# Substitutions in a nanobody against a mycobacterial DUF732 protein

The target was a DUF732 domain-containing protein from Mycobacterium: MQPTAIAAAAALSTLLLASGVPSAHADSQDDAYLKALAEAGVTGYPIDKLVTVGHMVCAYKSAGAAPWQMQNGLMEYGIAPQDLDPMVSTAVSTYCP

The starting binder was a nanobody (VHH) of 123 residues: EVQLVESGGGVVQPGGSLRLSCAASGFTLSDAILYWYRQAAGIERELIASIFPDGYTRYVDSVKGRFTISRDNSENTMYLQMNSLRAEDTGLYYCTAVDLLLRGESKGDPQYWGQGTLVTVSS

This is the structural model for those sequences.
Amino acid sequence: MQPTAIAAAAALSTLLLASGVPSAHADSQDDAYLKALAEAGVTGYPIDKLVTVGHMVCAYKSAGAAPWQMQNGLMEYGIAPQDLDPMVSTAVSTYCP
Amino acid sequence: EVQLVESGGGVVQPGGSLRLSCAASGFTLSDAILYWYRQAAGIERELIASIFPDGYTRYVDSVKGRFTISRDNSENTMYLQMNSLRAEDTGLYYCTAVDLLLRGESKGDPQYWGQGTLVTVSS
């Protein structure tokens, strides 16, 4: 029975449009952050995960965490080691300069 | 000792409102990522709302526009304002916190949980 799968696919399409539209519609920080990540070669993550990581980086900084604490936390969240530096520097410059 | 204590659950009619509280002791909420989860009978626990130290919030689609997560750092307490409640919102509601300062220790990510508060939406 696939009416649920069709509804899920339609909802996914709607969510993808809404995710893109809210970022473009009102929040220039998210747009700048995502653009900078793409330019730095960070790919393969859902958009909502990328934005969440940006705020995680700023939460670590606010808490006074050492760089190694933040890196370990992001890797446990599923960020590949090669993406850590560009994600951290982009998040800081965009969300918590 | 770290403790999270939920309160504010109860029985409410569809369309009604409830405000859940999560009082923390043993650590400071302002530096943690805070979450609300709910669990209906026979279903896996579901993340429904999160709030970050910088005020960034996320919600699952089924509660967007109806639920509001918030934090009062002076009271070391997190809240979930639930409006326009539906029967499908019935379940056990848990607050949880992730302490980012301890995340890099060898034992992994410390996450604290309350015991839950029951919300029943019935006509």

Residues are numbered sequentially along each chain, not by an antibody scheme. All structures and binding changes described here were predicted by computation, and none was measured.

The site was largely helical. From the binder's second complementarity-determining region (CDR2), Phe52 lay against target Thr52, His55 and Met56, Pro53 against target Ala59, and Tyr56 against target Val51 and His55. Binder Asp54 formed a hydrogen bond to target His55, and binder Arg58 a salt bridge with target Asp48. From CDR3, Leu100 covered target Ala59 and Tyr60, while Leu101 reached target Ala63 and the loop residue Ala65. Asp31 of CDR1 also met target Ala63.

Each round compared a variant with the parent sequence, meaning the best design up to that point.

## Round 1: p.Pro53Phe

With p.Pro53Phe, predicted binding came out far weaker than for the parent sequence. Binder Pro53 had rested on target Ala59, whereas the variant could not be placed reliably. Proline is compact and restrains the backbone, so phenylalanine may have both crowded the helix and loosened CDR2.

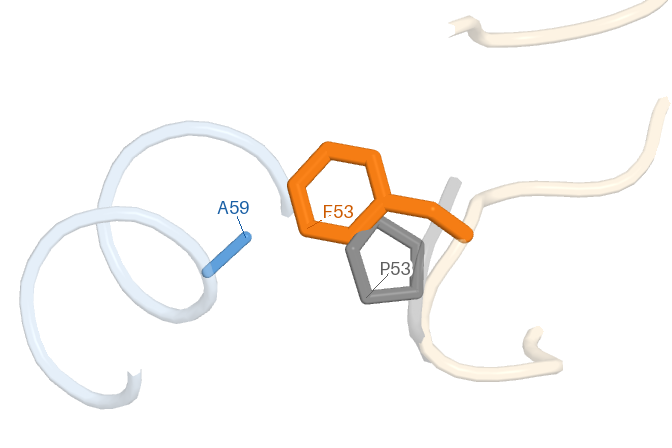
The p.Pro53Phe substitution beside target Ala59, with the old side chain gray, the new one orange and the target blue. Here and below, any dashes link polar atoms that lie close in one sampled model; the text counts only contacts that most of the models share.

## Round 2: p.Leu100Asp

As modelled, p.Leu100Asp was a loss for binding. The CDR3 leucine had covered target Ala59 and Tyr60, and with aspartate no dependable complex emerged. A carboxylate is costly to remove from water, and this largely nonpolar patch probably offered little in return.

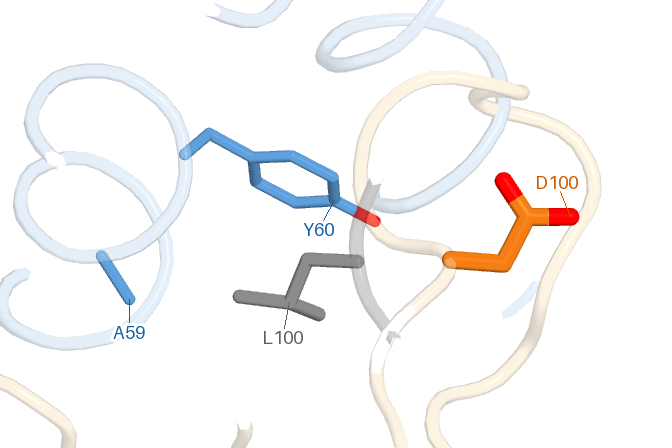
The p.Leu100Asp variant on the earlier pose, with target Ala59 and Tyr60.

## Round 3: p.Val98Tyr

The model suggested that p.Val98Tyr left affinity higher than before, and the variant became the parent sequence. Val98 in CDR3 had made no consistent contact, while the longer tyrosine just reached target Tyr60 and Glu76. Contacts also appeared elsewhere: binder Ile33 with target Ala59, binder Arg58 with target Thr52, and binder Leu100 with target Ala63. The benefit may therefore have come partly from closer seating of the whole binding surface.

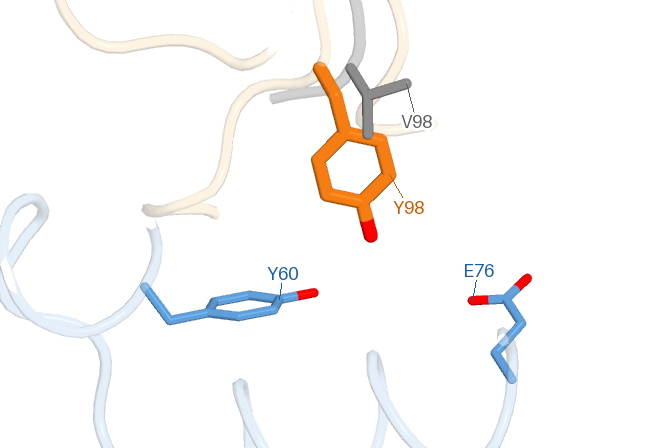
The p.Val98Tyr substitution with target Tyr60 and Glu76.

## Round 4: p.Ile33Val

Predicted binding under p.Ile33Val was impaired. Ile33 in CDR1 had sat against target Ala59, which valine, smaller by one carbon, only grazed. Since alanine projects so little from a helix, the binder probably had to supply the reach.

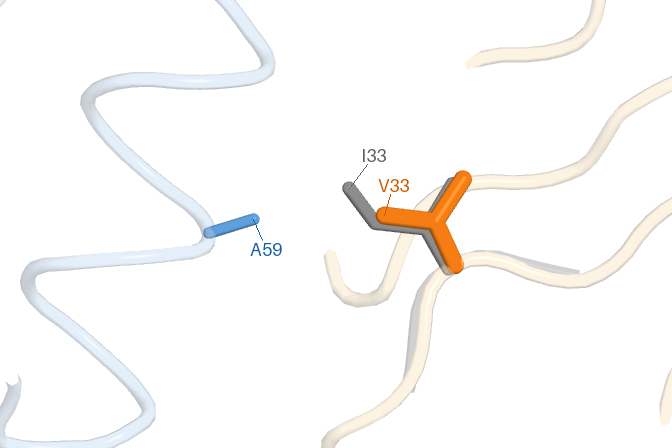
The p.Ile33Val substitution beside target Ala59.

## Round 5: p.Leu100Asp

Computed binding with p.Leu100Asp, now made alongside binder Tyr98, worsened greatly. In this parent sequence the leucine touched target Ala63 as well as Ala59 and Tyr60, and the aspartate variant again lacked a reliable pose. The steeper loss was consistent with the leucine having a broader packing role.

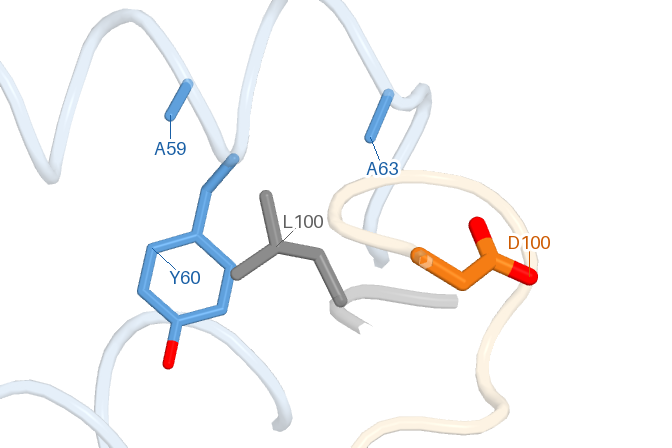
The p.Leu100Asp variant on the earlier pose, with target Ala59, Tyr60 and Ala63.

## Round 6: p.Tyr56Phe

With p.Tyr56Phe, modelled binding came out weaker than for the parent sequence. Tyr56 in CDR2 had lain across target Val51, Thr52 and His55. The variant docked differently, with its phenylalanine against target Trp68 and Gln69. Only a hydroxyl had been removed, which suggested that this group helped to favor the original placement, although the contacts did not show how.

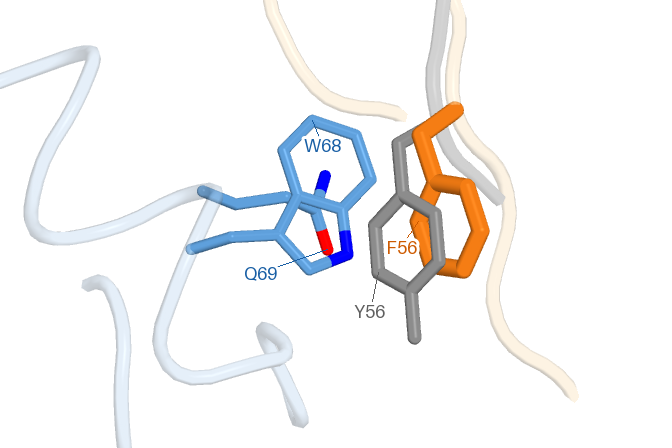
The p.Tyr56Phe substitution near target Trp68 and Gln69, with the old binder laid onto the new pose.

## Round 7: p.Asp54Phe

By the prediction, p.Asp54Phe was a large loss for binding. Asp54 in CDR2 had both touched target His55 and hydrogen-bonded to it, and the variant found no convincing position. Aromatic rings can stack on histidine, but that possibility apparently did not compensate for losing a small polar partner.

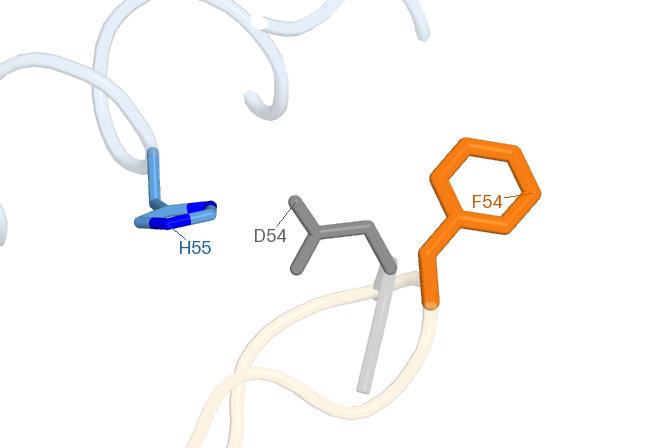
The p.Asp54Phe variant on the earlier pose, with target His55.

## Round 8: p.Asp54Tyr

The model suggested that p.Asp54Tyr left affinity far lower than before. No trustworthy arrangement replaced the one in which binder Asp54 bonded to target His55. Tyrosine can form hydrogen bonds, but its hydroxyl lies much farther from the backbone, probably too far to stand in for the carboxylate.

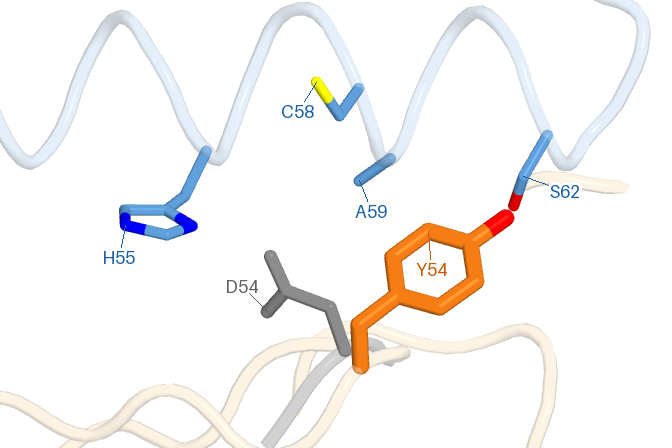
The p.Asp54Tyr variant on the earlier pose, with target His55, Cys58, Ala59 and Ser62.

## Round 9: p.Tyr56Trp

Under p.Tyr56Trp, computed binding was severely impaired. The binder's tyrosine had fitted against target Val51, Thr52 and His55, whereas tryptophan left the placement uncertain. Taken with the phenylalanine result, this implied that aromatic character alone was insufficient, and that ring size and the position of the polar group might both matter.

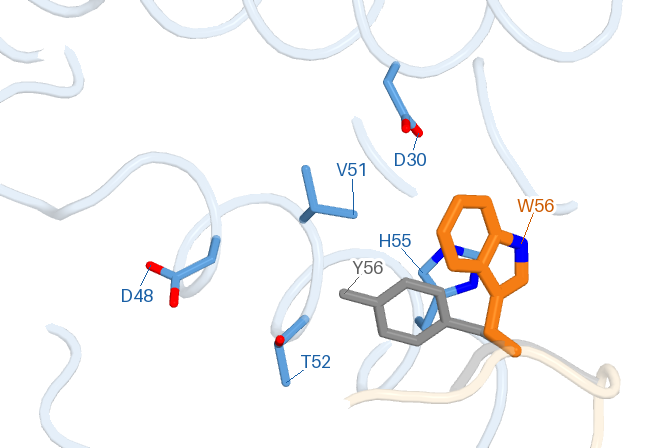
The p.Tyr56Trp variant on the earlier pose, with target residues including Val51, Thr52 and His55.

## Round 10: p.Lys107Gly

Predicted binding with p.Lys107Gly improved, and the substitution joined Tyr98 in the parent sequence. Lys107 in CDR3 had no persistent partner on the target. With glycine, the binder shifted and this position brushed target Glu76. So faint a contact hardly explained the gain, but removing a long side chain, or freeing the backbone, may have let the loop settle more favorably.

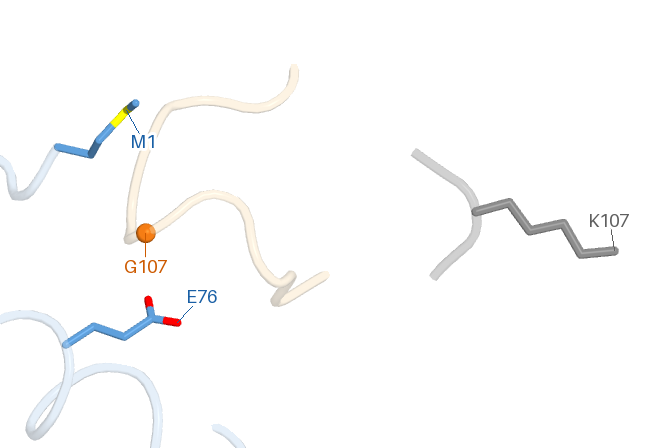
The p.Lys107Gly substitution near target Met1 and Glu76, with the old binder laid onto the new pose.

## Round 11: p.Asp54Leu

With p.Asp54Leu, predicted binding came out much weaker than for the parent sequence. Leucine could not reproduce the hydrogen bond to target His55, and no reliable complex was obtained. Because leucine is much nearer to aspartate in shape than the aromatic residues are, loss of the well-placed carboxylate became the simplest explanation for all three results.

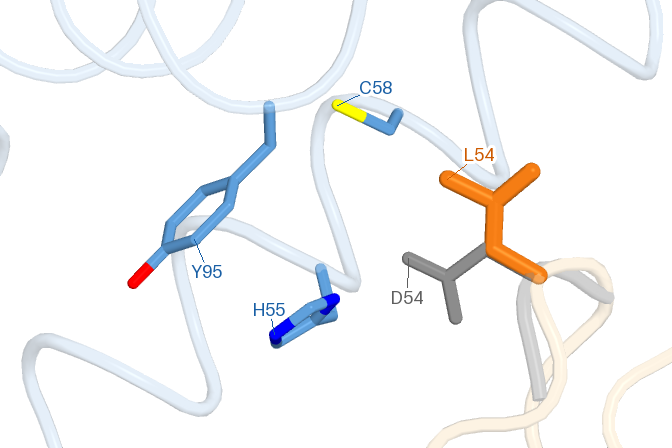
The p.Asp54Leu variant on the earlier pose, with target His55, Cys58 and Tyr95.

## Round 12: p.Leu101Ser

As computed, p.Leu101Ser was a heavy loss for binding. Leu101 in CDR3 had nestled against target Ala63 and Ala65, with a backbone hydrogen bond to target Gln69. The variant adopted another pose, in which serine kept no lasting contact. Serine has the same backbone groups, so the leucine's nonpolar packing had probably held the loop where that bond could form.

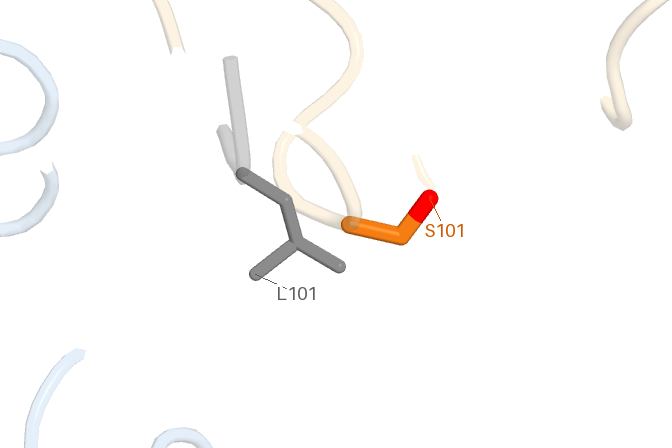
The p.Leu101Ser substitution, with the old binder laid onto the new pose.

## Round 13: p.Arg103Pro

The model suggested that p.Arg103Pro left affinity far higher than before, and it was carried forward with Tyr98 and Gly107. Arg103 in CDR3 had leaned on target Trp68, whereas proline lay against target Gln69 and Asn72. Binder Tyr98 also gained a hydrogen bond to target Glu76. That bond, a stiffer loop or the removal of a long charged side chain could each have contributed, and this round alone could not separate them.

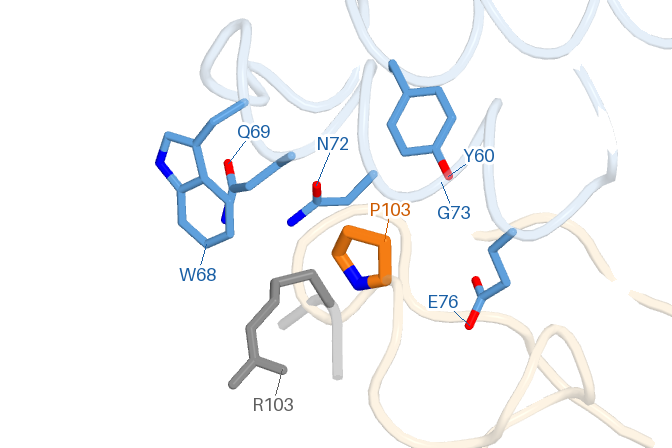
The p.Arg103Pro substitution with target residues including Trp68, Gln69, Asn72 and Glu76.

## Round 14: p.Phe52Arg

Modelled binding under p.Phe52Arg was greatly impaired. The CDR2 phenylalanine had spanned target Thr52, His55 and Met56, and the arginine variant could not be positioned with confidence. A flexible, charged side chain was presumably a poor replacement for a flat nonpolar ring lying across adjacent turns of the helix.

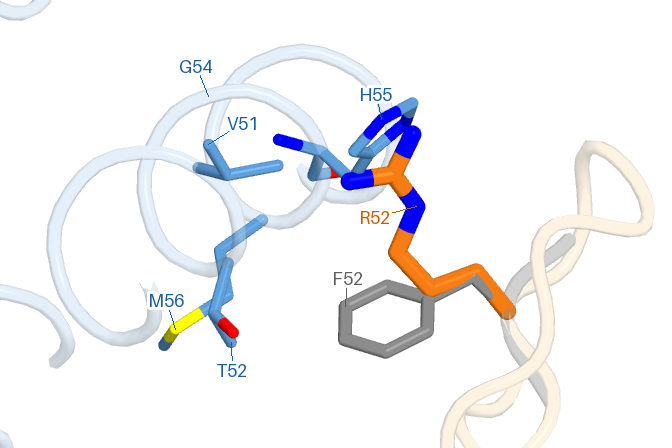
The p.Phe52Arg variant on the earlier pose, with target residues including Thr52, His55 and Met56.

## Round 15: p.Asp31Thr

Computed binding with p.Asp31Thr worsened sharply. Asp31 in CDR1 had by now only skimmed target Ala63, and threonine made fuller contact with it. The contacts therefore did not explain the result, a reminder that closer local packing need not improve a whole design.

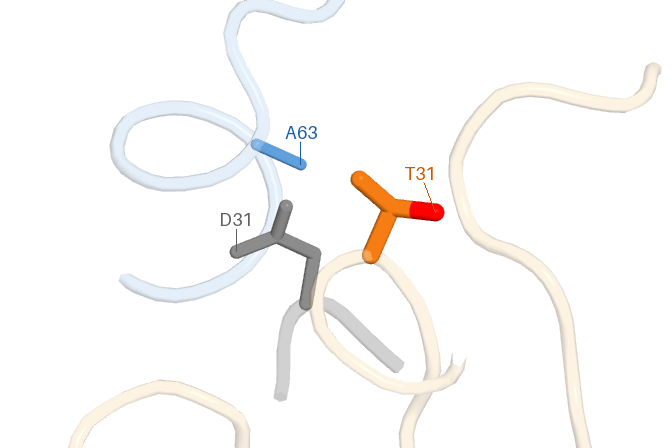
The p.Asp31Thr substitution beside target Ala63.

## Round 16: p.Pro103Ala

With p.Pro103Ala, predicted binding came out about equal to that of the parent sequence, which kept its proline. Alanine lay against target Tyr60 instead of Gln69 and Asn72, and the hydrogen bond from binder Tyr98 to target Glu76 disappeared. Neither that bond nor the proline ring thus seemed essential. The gain in round 13 more likely came from exchanging arginine for a small, uncharged residue.

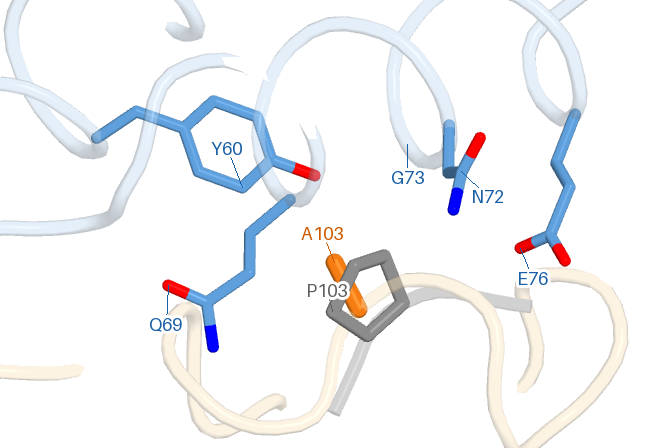
The p.Pro103Ala substitution with target residues including Tyr60, Gln69, Asn72 and Glu76.

## Round 17: p.Tyr56His

In the model, p.Tyr56His was a major loss for binding. The new histidine stayed against target His55 and even hydrogen-bonded to it, but lacked the tyrosine's contact with target Val51. The bond from binder Tyr98 to target Glu76 was also lost. Since that bond had seemed dispensable in round 16, the smaller ring's reduced coverage was the likelier cause.

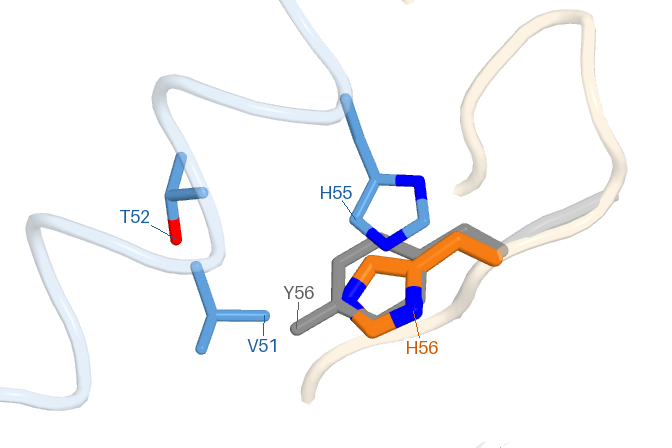
The p.Tyr56His substitution with target Val51, Thr52 and His55.

## Round 18: p.Tyr56Asn

The model suggested that p.Tyr56Asn left affinity much lower than before. The binder took up a different pose, with asparagine against target Trp68, whereas tyrosine had covered target Val51 and His55. A polar group without the ring was apparently unable to maintain the original arrangement.

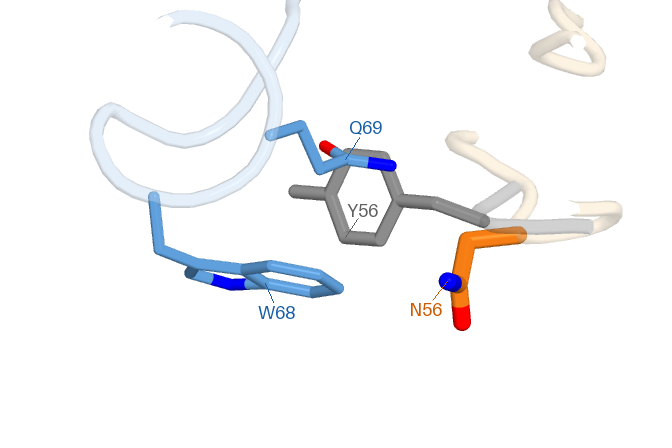
The p.Tyr56Asn substitution near target Trp68 and Gln69, with the old binder laid onto the new pose.

## Round 19: p.Tyr56Phe

Under p.Tyr56Phe, now made in a parent sequence containing Pro103 and Gly107, predicted binding was severely impaired. The binder again docked differently, and this position exchanged target Val51 and His55 for Gln69. The changes in CDR3 had evidently not relieved the preference for tyrosine in CDR2.

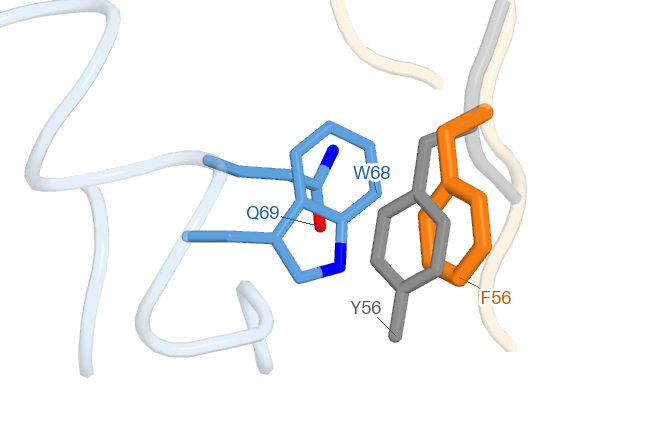
The p.Tyr56Phe substitution near target Trp68 and Gln69, with the old binder superposed on the new pose.

## The resulting design: p.Val98Tyr + p.Arg103Pro + p.Lys107Gly

The best design overall, predicted to bind far better than the starting nanobody, was that of round 13: EVQLVESGGGVVQPGGSLRLSCAASGFTLSDAILYWYRQAAGIERELIASIFPDGYTRYVDSVKGRFTISRDNSENTMYLQMNSLRAEDTGLYYCTAYDLLLPGESGGDPQYWGQGTLVTVSS

Its interface was modelled with confidence. CDR2 lay along the target helix from Asp48 to Ala59, while all the retained substitutions were in CDR3. There, binder Tyr98 hydrogen-bonded to target Tyr60 and Glu76, and the backbones of binder Gly104 and Gly108 bonded to the same glutamate.

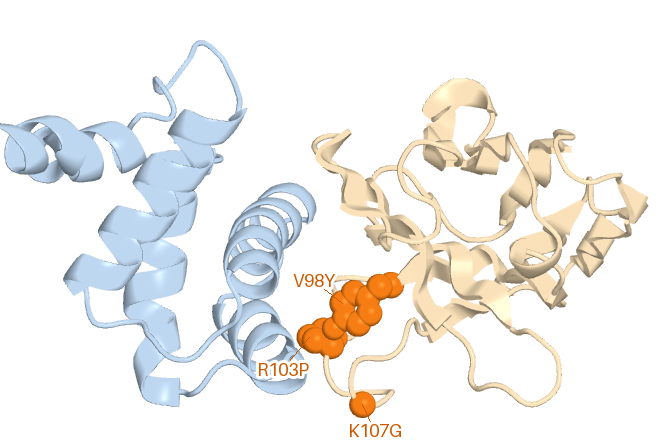
The whole final complex, with the target pale blue, the binder pale orange and the side chains that differ from the start as orange spheres.

## What the target wants from a binder

Around target His55, the predictions favored a closely specified CDR2: a nonpolar ring at Phe52, a compact Pro53, a short hydrogen-bonding carboxylate at Asp54, and both ring and hydroxyl at Tyr56. Binder Arg58 supplied a salt bridge to target Asp48, although it was never varied.

Over target Ala59, Tyr60, Ala63 and Ala65, they favored aliphatic side chains with sufficient reach, namely binder Ile33, Leu100 and Leu101. Toward target Gln69, Asn72 and Glu76, they favored a CDR3 with tyrosine at 98, a small uncharged residue such as proline or alanine at 103, and glycine at 107.

The binder changes to avoid, according to these predictions, were charged or small polar residues at the nonpolar positions 52, 100 and 101, added bulk at 53 or 54, a shorter side chain at 33, threonine in place of Asp31, and every tested replacement of Tyr56, even one as conservative as phenylalanine.